Engineer: The site on this Bacteroidota GrpE protein is a helical surface where oily side chains lie among lysines and asparagines. How does a 68-residue minibinder cover the oily parts while accommodating the polar ones?

The target sequence is: MSKHTEKKDEKATKIVDSEVTQETQAETIENVESASKSEENDDFESKYMQLNDFHLRLMADFDNYKKKTLKEKSDLIKYNGEKIFVNMLPIIDDFERAIDHLPEEDNPIKEGIILIHSKFIGFLNQNGVKEIKTKDEKFDTDFHEAVTLFPSGDEKMKGKIIDCVQKGYTFHDKVIRYAKVVVAD

The starting binder is: SSSRSFAEELGSAIKAIRLEVTDEGEIYIRLEVADLRRFSPEAREILRPIVERIREAIYEAFRRRRRQ

Folding the sequences together gives this model.
């Protein structure tokens, strides 16, 4: 008696049939009796109002479904997308490294790579991934990781970030990679 | 200056990068690449390895997420 237990109704598409394409027809109102024209006009107006009300409700239900679906998708990305964005950061690092090694002047290849890089940055920003600021910032262990302390000789620079060795990023305000920086000592 | 530069040609190779979610809740990245056959031969030679590396990196990011 191995397995005969399952009789699932896999075609649970219940919706359906309201768009019956052609069957048929208006059934007639086979029982007629006094068809007052005034009553028929009221009847048609009532059916029109019911159809209009149904249409408005359907539009509202569709709008609510769209909002709910968009929020569920956004939540899925927010809570489950972190690893994908973390794993994409090396692509961005590679572009930036390549850009830094290309000559500044009169280099359309460098300019073209910069344009491609900006599309990746735009994609990250659209999805809640943002670069951690390091320029003119004070070292902050919540966002930065100091890889070297550099004697600056300038008291005003002490504790400030001199250089960013590797950019850090947040995803919806969570640090997914600390910025690696050189801090003035 | 008054005509499309080589840099703009290179930059137009990637039309869009989109984040998609399947009906099953899987997250993936769709890369929309321009038809490089319409690009200058010089641009194609530069772009081919770049586009390939981008595709590989996206694919690897996707695989590593699935393993965890």
């Amino acid at each position: 008696m191995s397995k005969h237990t399952e009789k699932k109704d896999e075609k649970a598409t219940k919706i359906v049939d309201s768009e019956v394409t052609q069957e048929t027809q208006a059934e007639t109102i086979e029982n007629v009796e006094s068809a007052s024209k005034s009553e028929e006009n009221d009847d048609f107006e009532s059916k029109y109002m019911q159809l209009n009300d149904f249409h408005l409700r359907l539009m509202a239900d569709f709008d609510n479904y769209k909002k709910k679906t968009l929020k569920e998708k956004s939540d899925l990305i927010k809570y489950n997308g972190e690893k994908i964005f973390v794993n994409m950061l090396p692509i961005i690092d590679d572009f930036e490294r390549a850009i830094d090694h290309l000559p500044e002047e009169d280099n359309p290849i460098k300019e073209g790579i910069i344009l491609i890089h900006s599309k990746f940055i735009g994609f990250l920003n659209q999805n809640g991934v943002k670069e951690i600021k390091t320029k003119d910032e004070k070292f902050d262990t919540d966002f930065h990781e100091a890889v070297t302390l550099f004697p600056s000789g300038d008291e005003k620079m002490k504790g400030k970030i001199i250089d960013c060795v590797q950019k850090g990023y947040t995803f919806h305000d969570k640090v997914i990679r600390y910025a690696k920086v050189v801090v003035a000592d | 200056s008054s005509s499309r530069s080589f840099a703009e040609e290179l930059g137009s190779a990637i039309k869009a990068i989109r984040l998609e979610v399947t009906d099953e809740g899987e997250i993936y990245i769709r890369l929309e690449v321009a038809d490089l056959r319409r690009f200058s031969p010089e641009a194609r030679e530069i772009l081919r390895p770049i586009v390939e590396r981008i595709r590989e990196a996206i694919y690897e990011a996707f695989r590593r997420r699935r393993r965890q």

Analyst: It sets two helices and two strands against that surface. All structures and binding effects discussed here are computed, not measured. Each candidate is compared with the reference, the best design so far.

Engineer: What do binder edits Ile29Val, in the second strand, and Arg65Ala, in the second helix, do?

Analyst: Predicted binding is stronger, so this candidate becomes the reference. Val29 keeps target Met88 and Phe123 but gives up Ile84, while Ala65 still meets target Lys83 and Ile84. Binder Ala61 gains Met88 and Gln68 gains Lys83, though Ile50 loses Phe95. Smaller side chains may let the helix settle closer, and removing arginine may ease repulsion from Lys83, but neither edit is isolated.

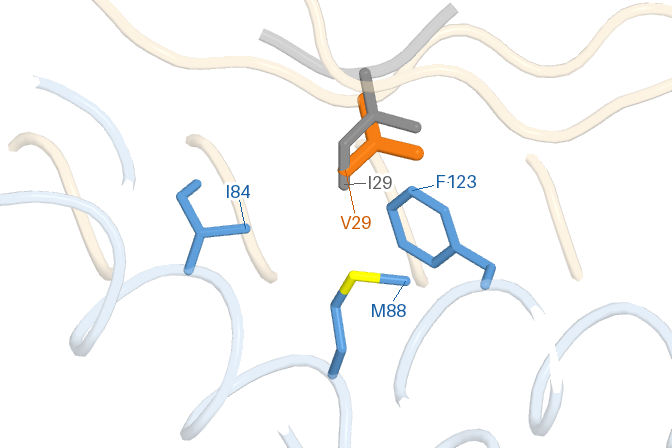
Ile29Val beside target Ile84, Met88 and Phe123, with the old side chain gray, the new one orange and target residues blue. Dashes in these pictures mark polar contacts in a single prediction; the text counts only contacts that most of the models share.

Engineer: What about Ser3Asp and Ile14Leu, both in binder loops?

Analyst: The predicted effect is negative. Asp3 stays against target Pro108. Leu14 keeps the backbone hydrogen bond to target Lys119 but trades Ile116 for Phe120, and binder Val29 loses Met88. Leucine's different branching may fit less well.

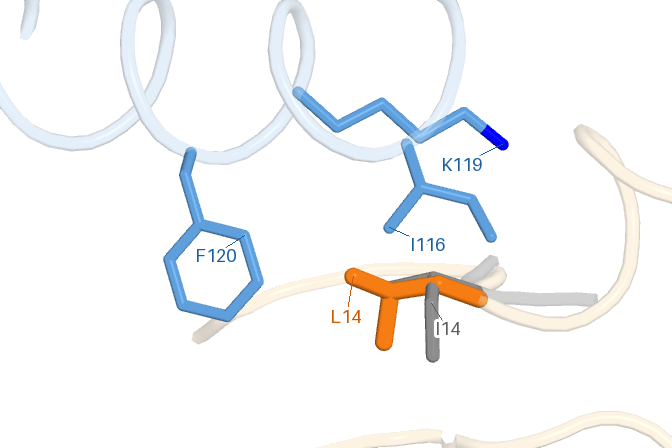
Ile14Leu with target Ile116, Lys119 and Phe120.

Engineer: And Leu19Phe, in the first strand, with Ala65Lys?

Analyst: That is predicted to be severely damaging. Phe19 keeps leucine's target partners Ile77, Phe85 and Phe123, adding Ile84, Asn127 and a backbone hydrogen bond to Lys73. Yet Lys65 lets go of the target, binder Val21 loses Ile77, and Val29 and Ala61 lose Met88. The ring may wedge the surfaces apart, or target Lys83 may repel the lysine.

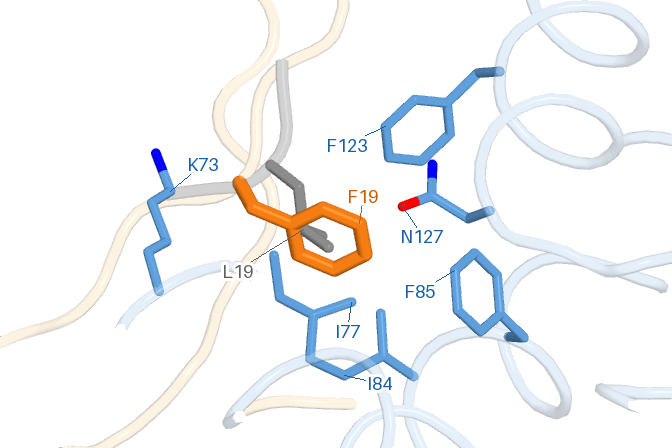
Leu19Phe among target Lys73, Ile77, Ile84, Phe85, Phe123 and Asn127.

Engineer: How do Phe6Met and Ile54Met, one in each helix, fare?

Analyst: Predicted binding is weaker. Met6 still touches target Pro108, and Met54 adds target Ile116 to Phe95 and Phe120. The contacts do not explain the decline, though flexible methionines may fill these spaces less firmly.

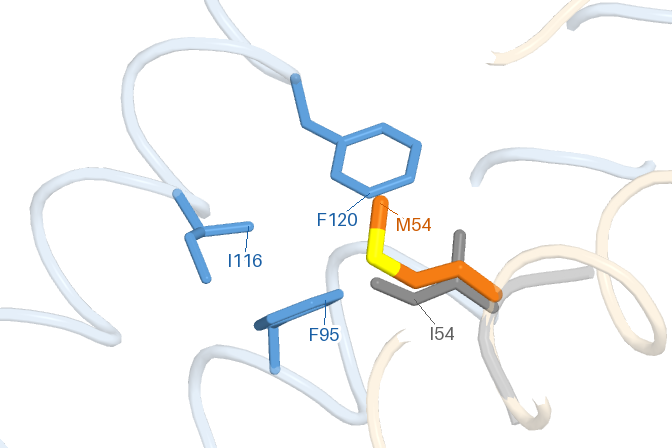
Ile54Met with target Phe95, Ile116 and Phe120.

Engineer: What happens with Leu19Asp and Ile27Lys, one in each strand?

Analyst: The predicted effect is strongly negative, with no reliable placement of the binder. In the reference, Leu19 meets target Ile77, Phe85 and Phe123, and Ile27 meets Ile77 and Asn80. Burying charges against this largely oily patch is probably costly.

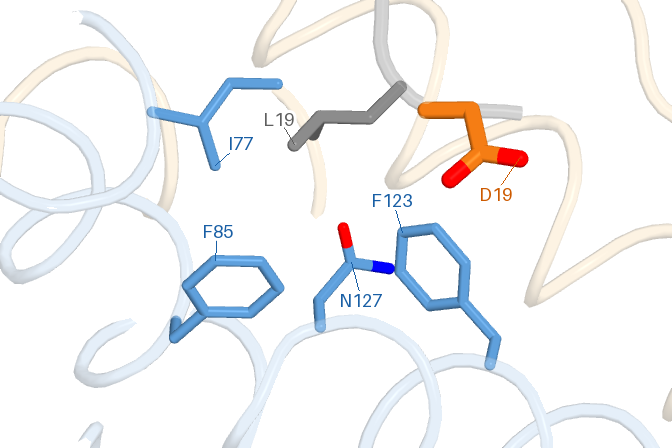
Leu19Asp, overlaid on the earlier design's pose, near target Ile77, Phe85, Phe123 and Asn127.

Engineer: And Leu31Ile, in the second strand, with Arg64Glu, in the second helix?

Analyst: The pair is predicted to be tolerated, with no real change, so the reference stays. Ile31 firms up a marginal contact with target Phe120, while Glu64 only grazes target Asn87, which arginine lay against. Binder Ile58 gains Ile91 and Ala61 loses Met88, so gains and losses may cancel.

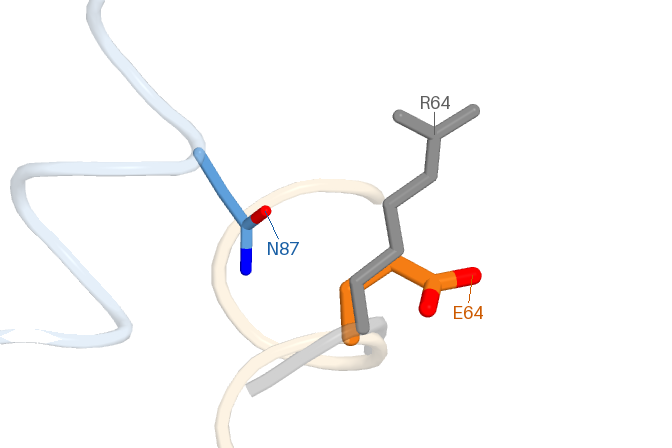
Arg64Glu beside target Asn87.

Engineer: What of Gly11Ala, in the first helix, with Val29Leu?

Analyst: These are predicted to be damaging. Ala11 retains the backbone hydrogen bond to target Lys119 and adds Leu115. Leu29 keeps target Met88 and Phe123, but binder Ala61 loses Met88. Extra bulk at either position may hinder a close approach.

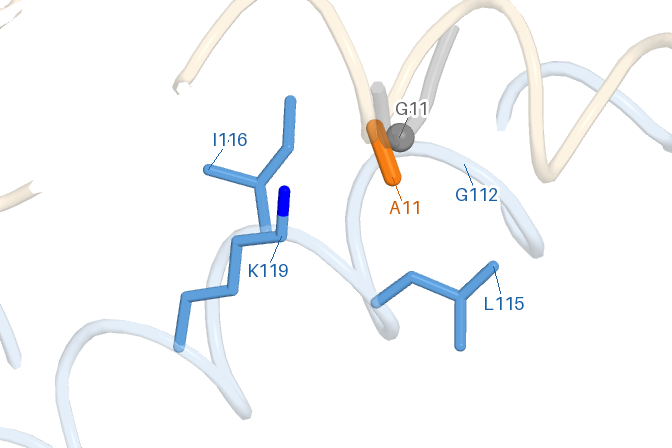
Gly11Ala with target Gly112, Leu115, Ile116 and Lys119.

Engineer: How about Ala7Glu and Ser12Val, both in the first helix?

Analyst: Predicted binding is far weaker, and the binder's position becomes uncertain. Ala7 originally rests against target Pro108 and Glu111, while Ser12 only brushes target Lys119. Glutamate could crowd that spot and be repelled by Glu111.

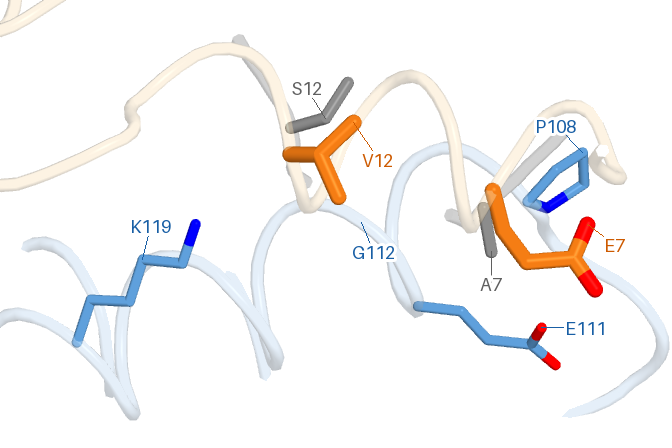
Ala7Glu and Ser12Val near target Pro108, Glu111, Gly112 and Lys119.

Engineer: And Ala7Tyr with Ser12Asp?

Analyst: The predicted effect is again strongly negative, without a dependable binding arrangement. Tyrosine is uncharged, so limited room beside target Pro108 and Glu111 could explain both replacements of Ala7. Binder position 12 changes each time, however, and may contribute.

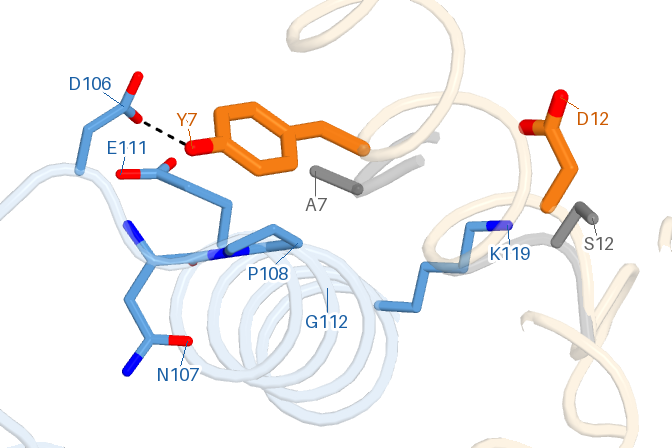
Ala7Tyr and Ser12Asp near target Pro108, Glu111, Gly112 and Lys119.

Engineer: What do the strand edits Ile17Tyr and Leu31Gln do?

Analyst: They are predicted to be very damaging, leaving no trustworthy model of the complex. In the reference, Ile17 nestles against target Lys119, Phe120 and Phe123, and Leu31 skims Phe120. Tyrosine may be too large, and polar glutamine may disturb the binder's own packing.

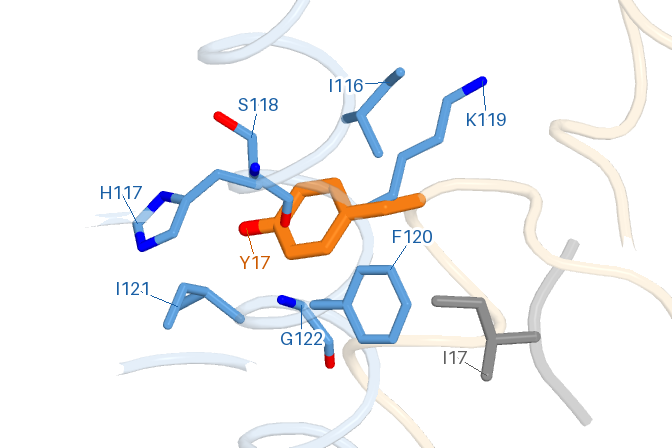
Ile17Tyr, overlaid on the earlier design's pose, near target Ile116, Lys119 and Phe120.

Engineer: What about Ile14Glu with Ile27Val?

Analyst: Predicted binding is much weaker, and the binder cannot be placed with confidence. Glu14 puts a charge where isoleucine covered target Ile116, and Val27 shortens the side chain facing target Ile77 and Asn80. Either could sacrifice hydrophobic burial.

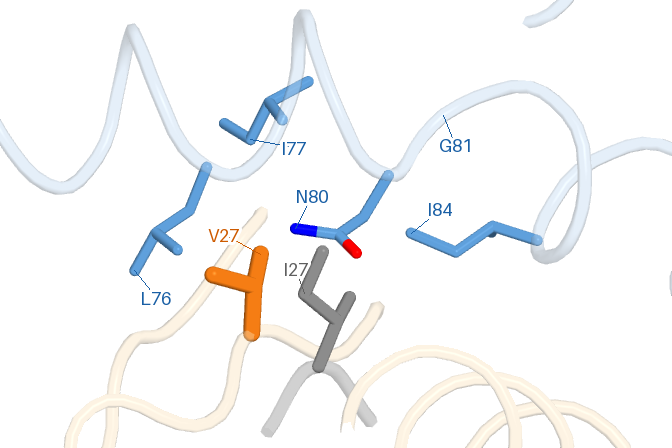
Ile27Val with target Leu76, Ile77, Asn80 and Ile84.

Engineer: And Ser2His with Ser5Thr, at the binder's N-terminal end?

Analyst: This candidate is predicted to be advantageous and becomes the reference. Neither position holds a lasting contact with the target, before or after. Binder Ile27 gains target Leu76, so the benefit may be indirect, but the contacts do not show how it arises.

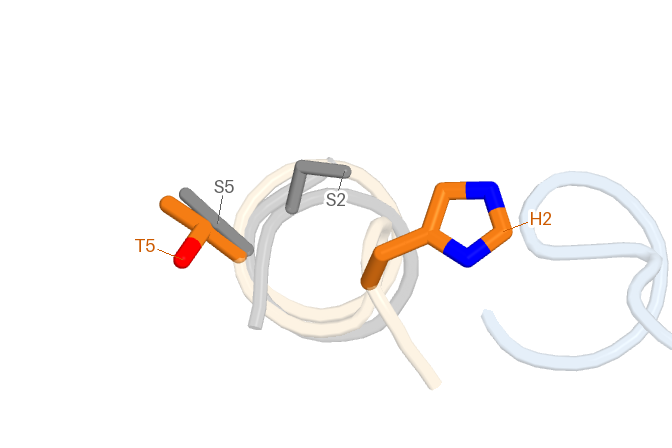
Ser2His and Ser5Thr, with no target residue near enough to draw.

Engineer: How does Ile27Leu with Arg64Glu compare?

Analyst: The predicted effect is strongly negative. Leu27 keeps target Leu76, Ile77 and Asn80 and adds Ile84, while Glu64 still meets Asn87. Binder Phe62 gains Ile84, but Ser3 loses Pro108 and Ala61 loses Met88. Arg64Glu was part of a tolerated pair, so suspicion falls on leucine's shape.

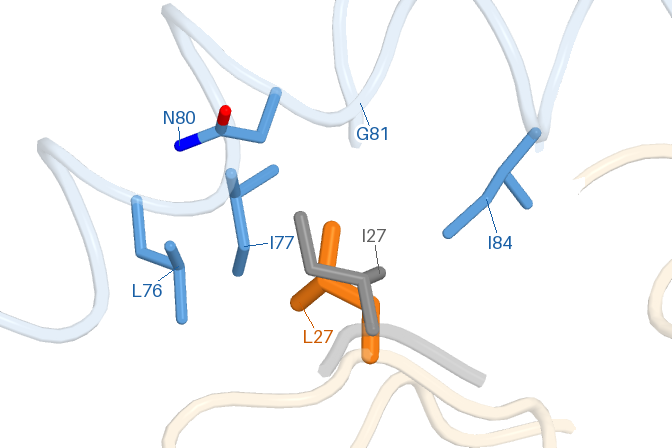
Ile27Leu among target Leu76, Ile77, Asn80 and Ile84.

Engineer: And Phe6Leu with Arg64Glu?

Analyst: Predicted binding is weaker. Leu6 and Glu64 keep target Pro108 and Asn87 respectively, but binder Ser3 loses Pro108, and Val21 and Ile27 lose Leu76. Together with the methionine result, this suggests that an aromatic ring suits the proline better.

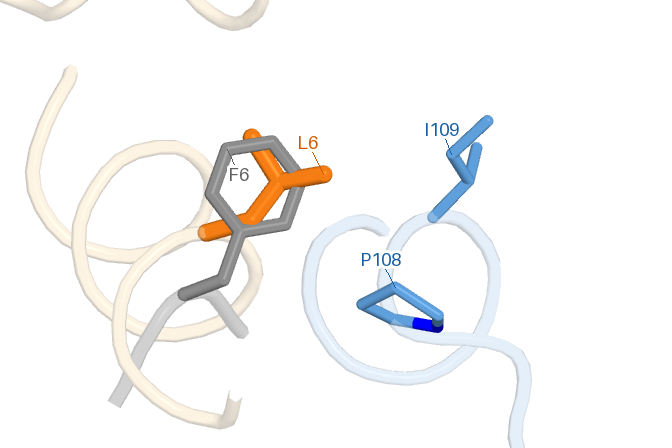
Phe6Leu beside target Pro108 and Ile109.

Engineer: What about Ile27Leu with Glu42Gln, in the second helix?

Analyst: The pair is predicted to be severely damaging. Leu27 trades target Leu76 for Ile84, while binder Ser3 loses Pro108 and Ile17 loses Lys119. Position 42 stays clear of the target either way. Both Ile27Leu candidates fall sharply, suggesting that isoleucine's branching matters to how the strand sits.

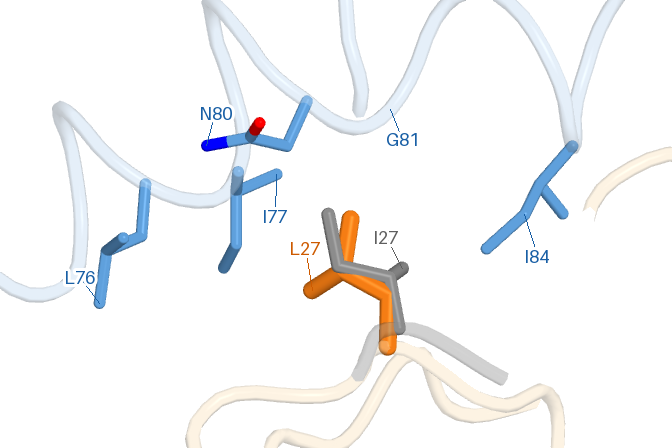
Ile27Leu with target Leu76, Ile77, Asn80 and Ile84.

Engineer: Which design comes out best overall?

Analyst: The one carrying Ser2His, Ser5Thr, Ile29Val and Arg65Ala. Its interface is confidently modelled, and its predicted binding is stronger than the starting binder's.

Its sequence is: SHSRTFAEELGSAIKAIRLEVTDEGEIYVRLEVADLRRFSPEAREILRPIVERIREAIYEAFRRARRQ

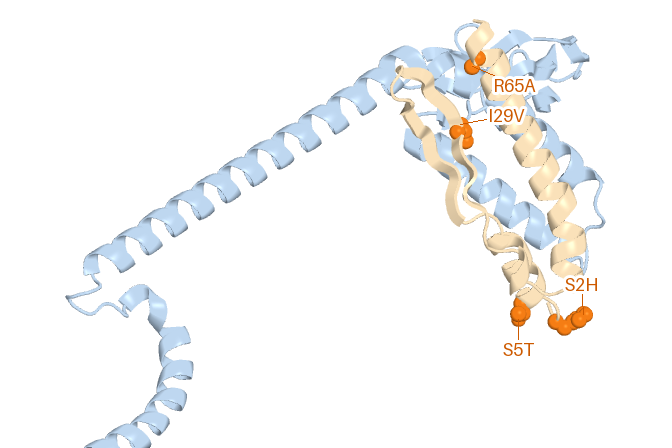
The final complex, with the target pale blue, the binder pale orange and side chains that differ from the start as orange spheres.

Engineer: So what does this target want from a binder?

Analyst: The predictions favor closely fitted aliphatic side chains: binder Ile17, Leu19, Ile27 and Val29 over target Ile77, Phe85, Met88, Phe120 and Phe123, with Ile14 on Ile116 and Ile54 on Phe95 and Phe120. They favor aromatic Phe6 on target Pro108 and small residues at binder positions 7, 11 and 65, with the backbones of Gly11 and Ile14 hydrogen bonding to target Lys119. Binder positions 31 and 64 appear more forgiving.

Because the edits come in pairs, these preferences are inferences. The predictions argue against charges at binder positions 14, 19 and 27, rings at 7, 17 and 19, and treating leucine and isoleucine as interchangeable at 14 or 27. An edit that reaches more target residues can still loosen the fit elsewhere.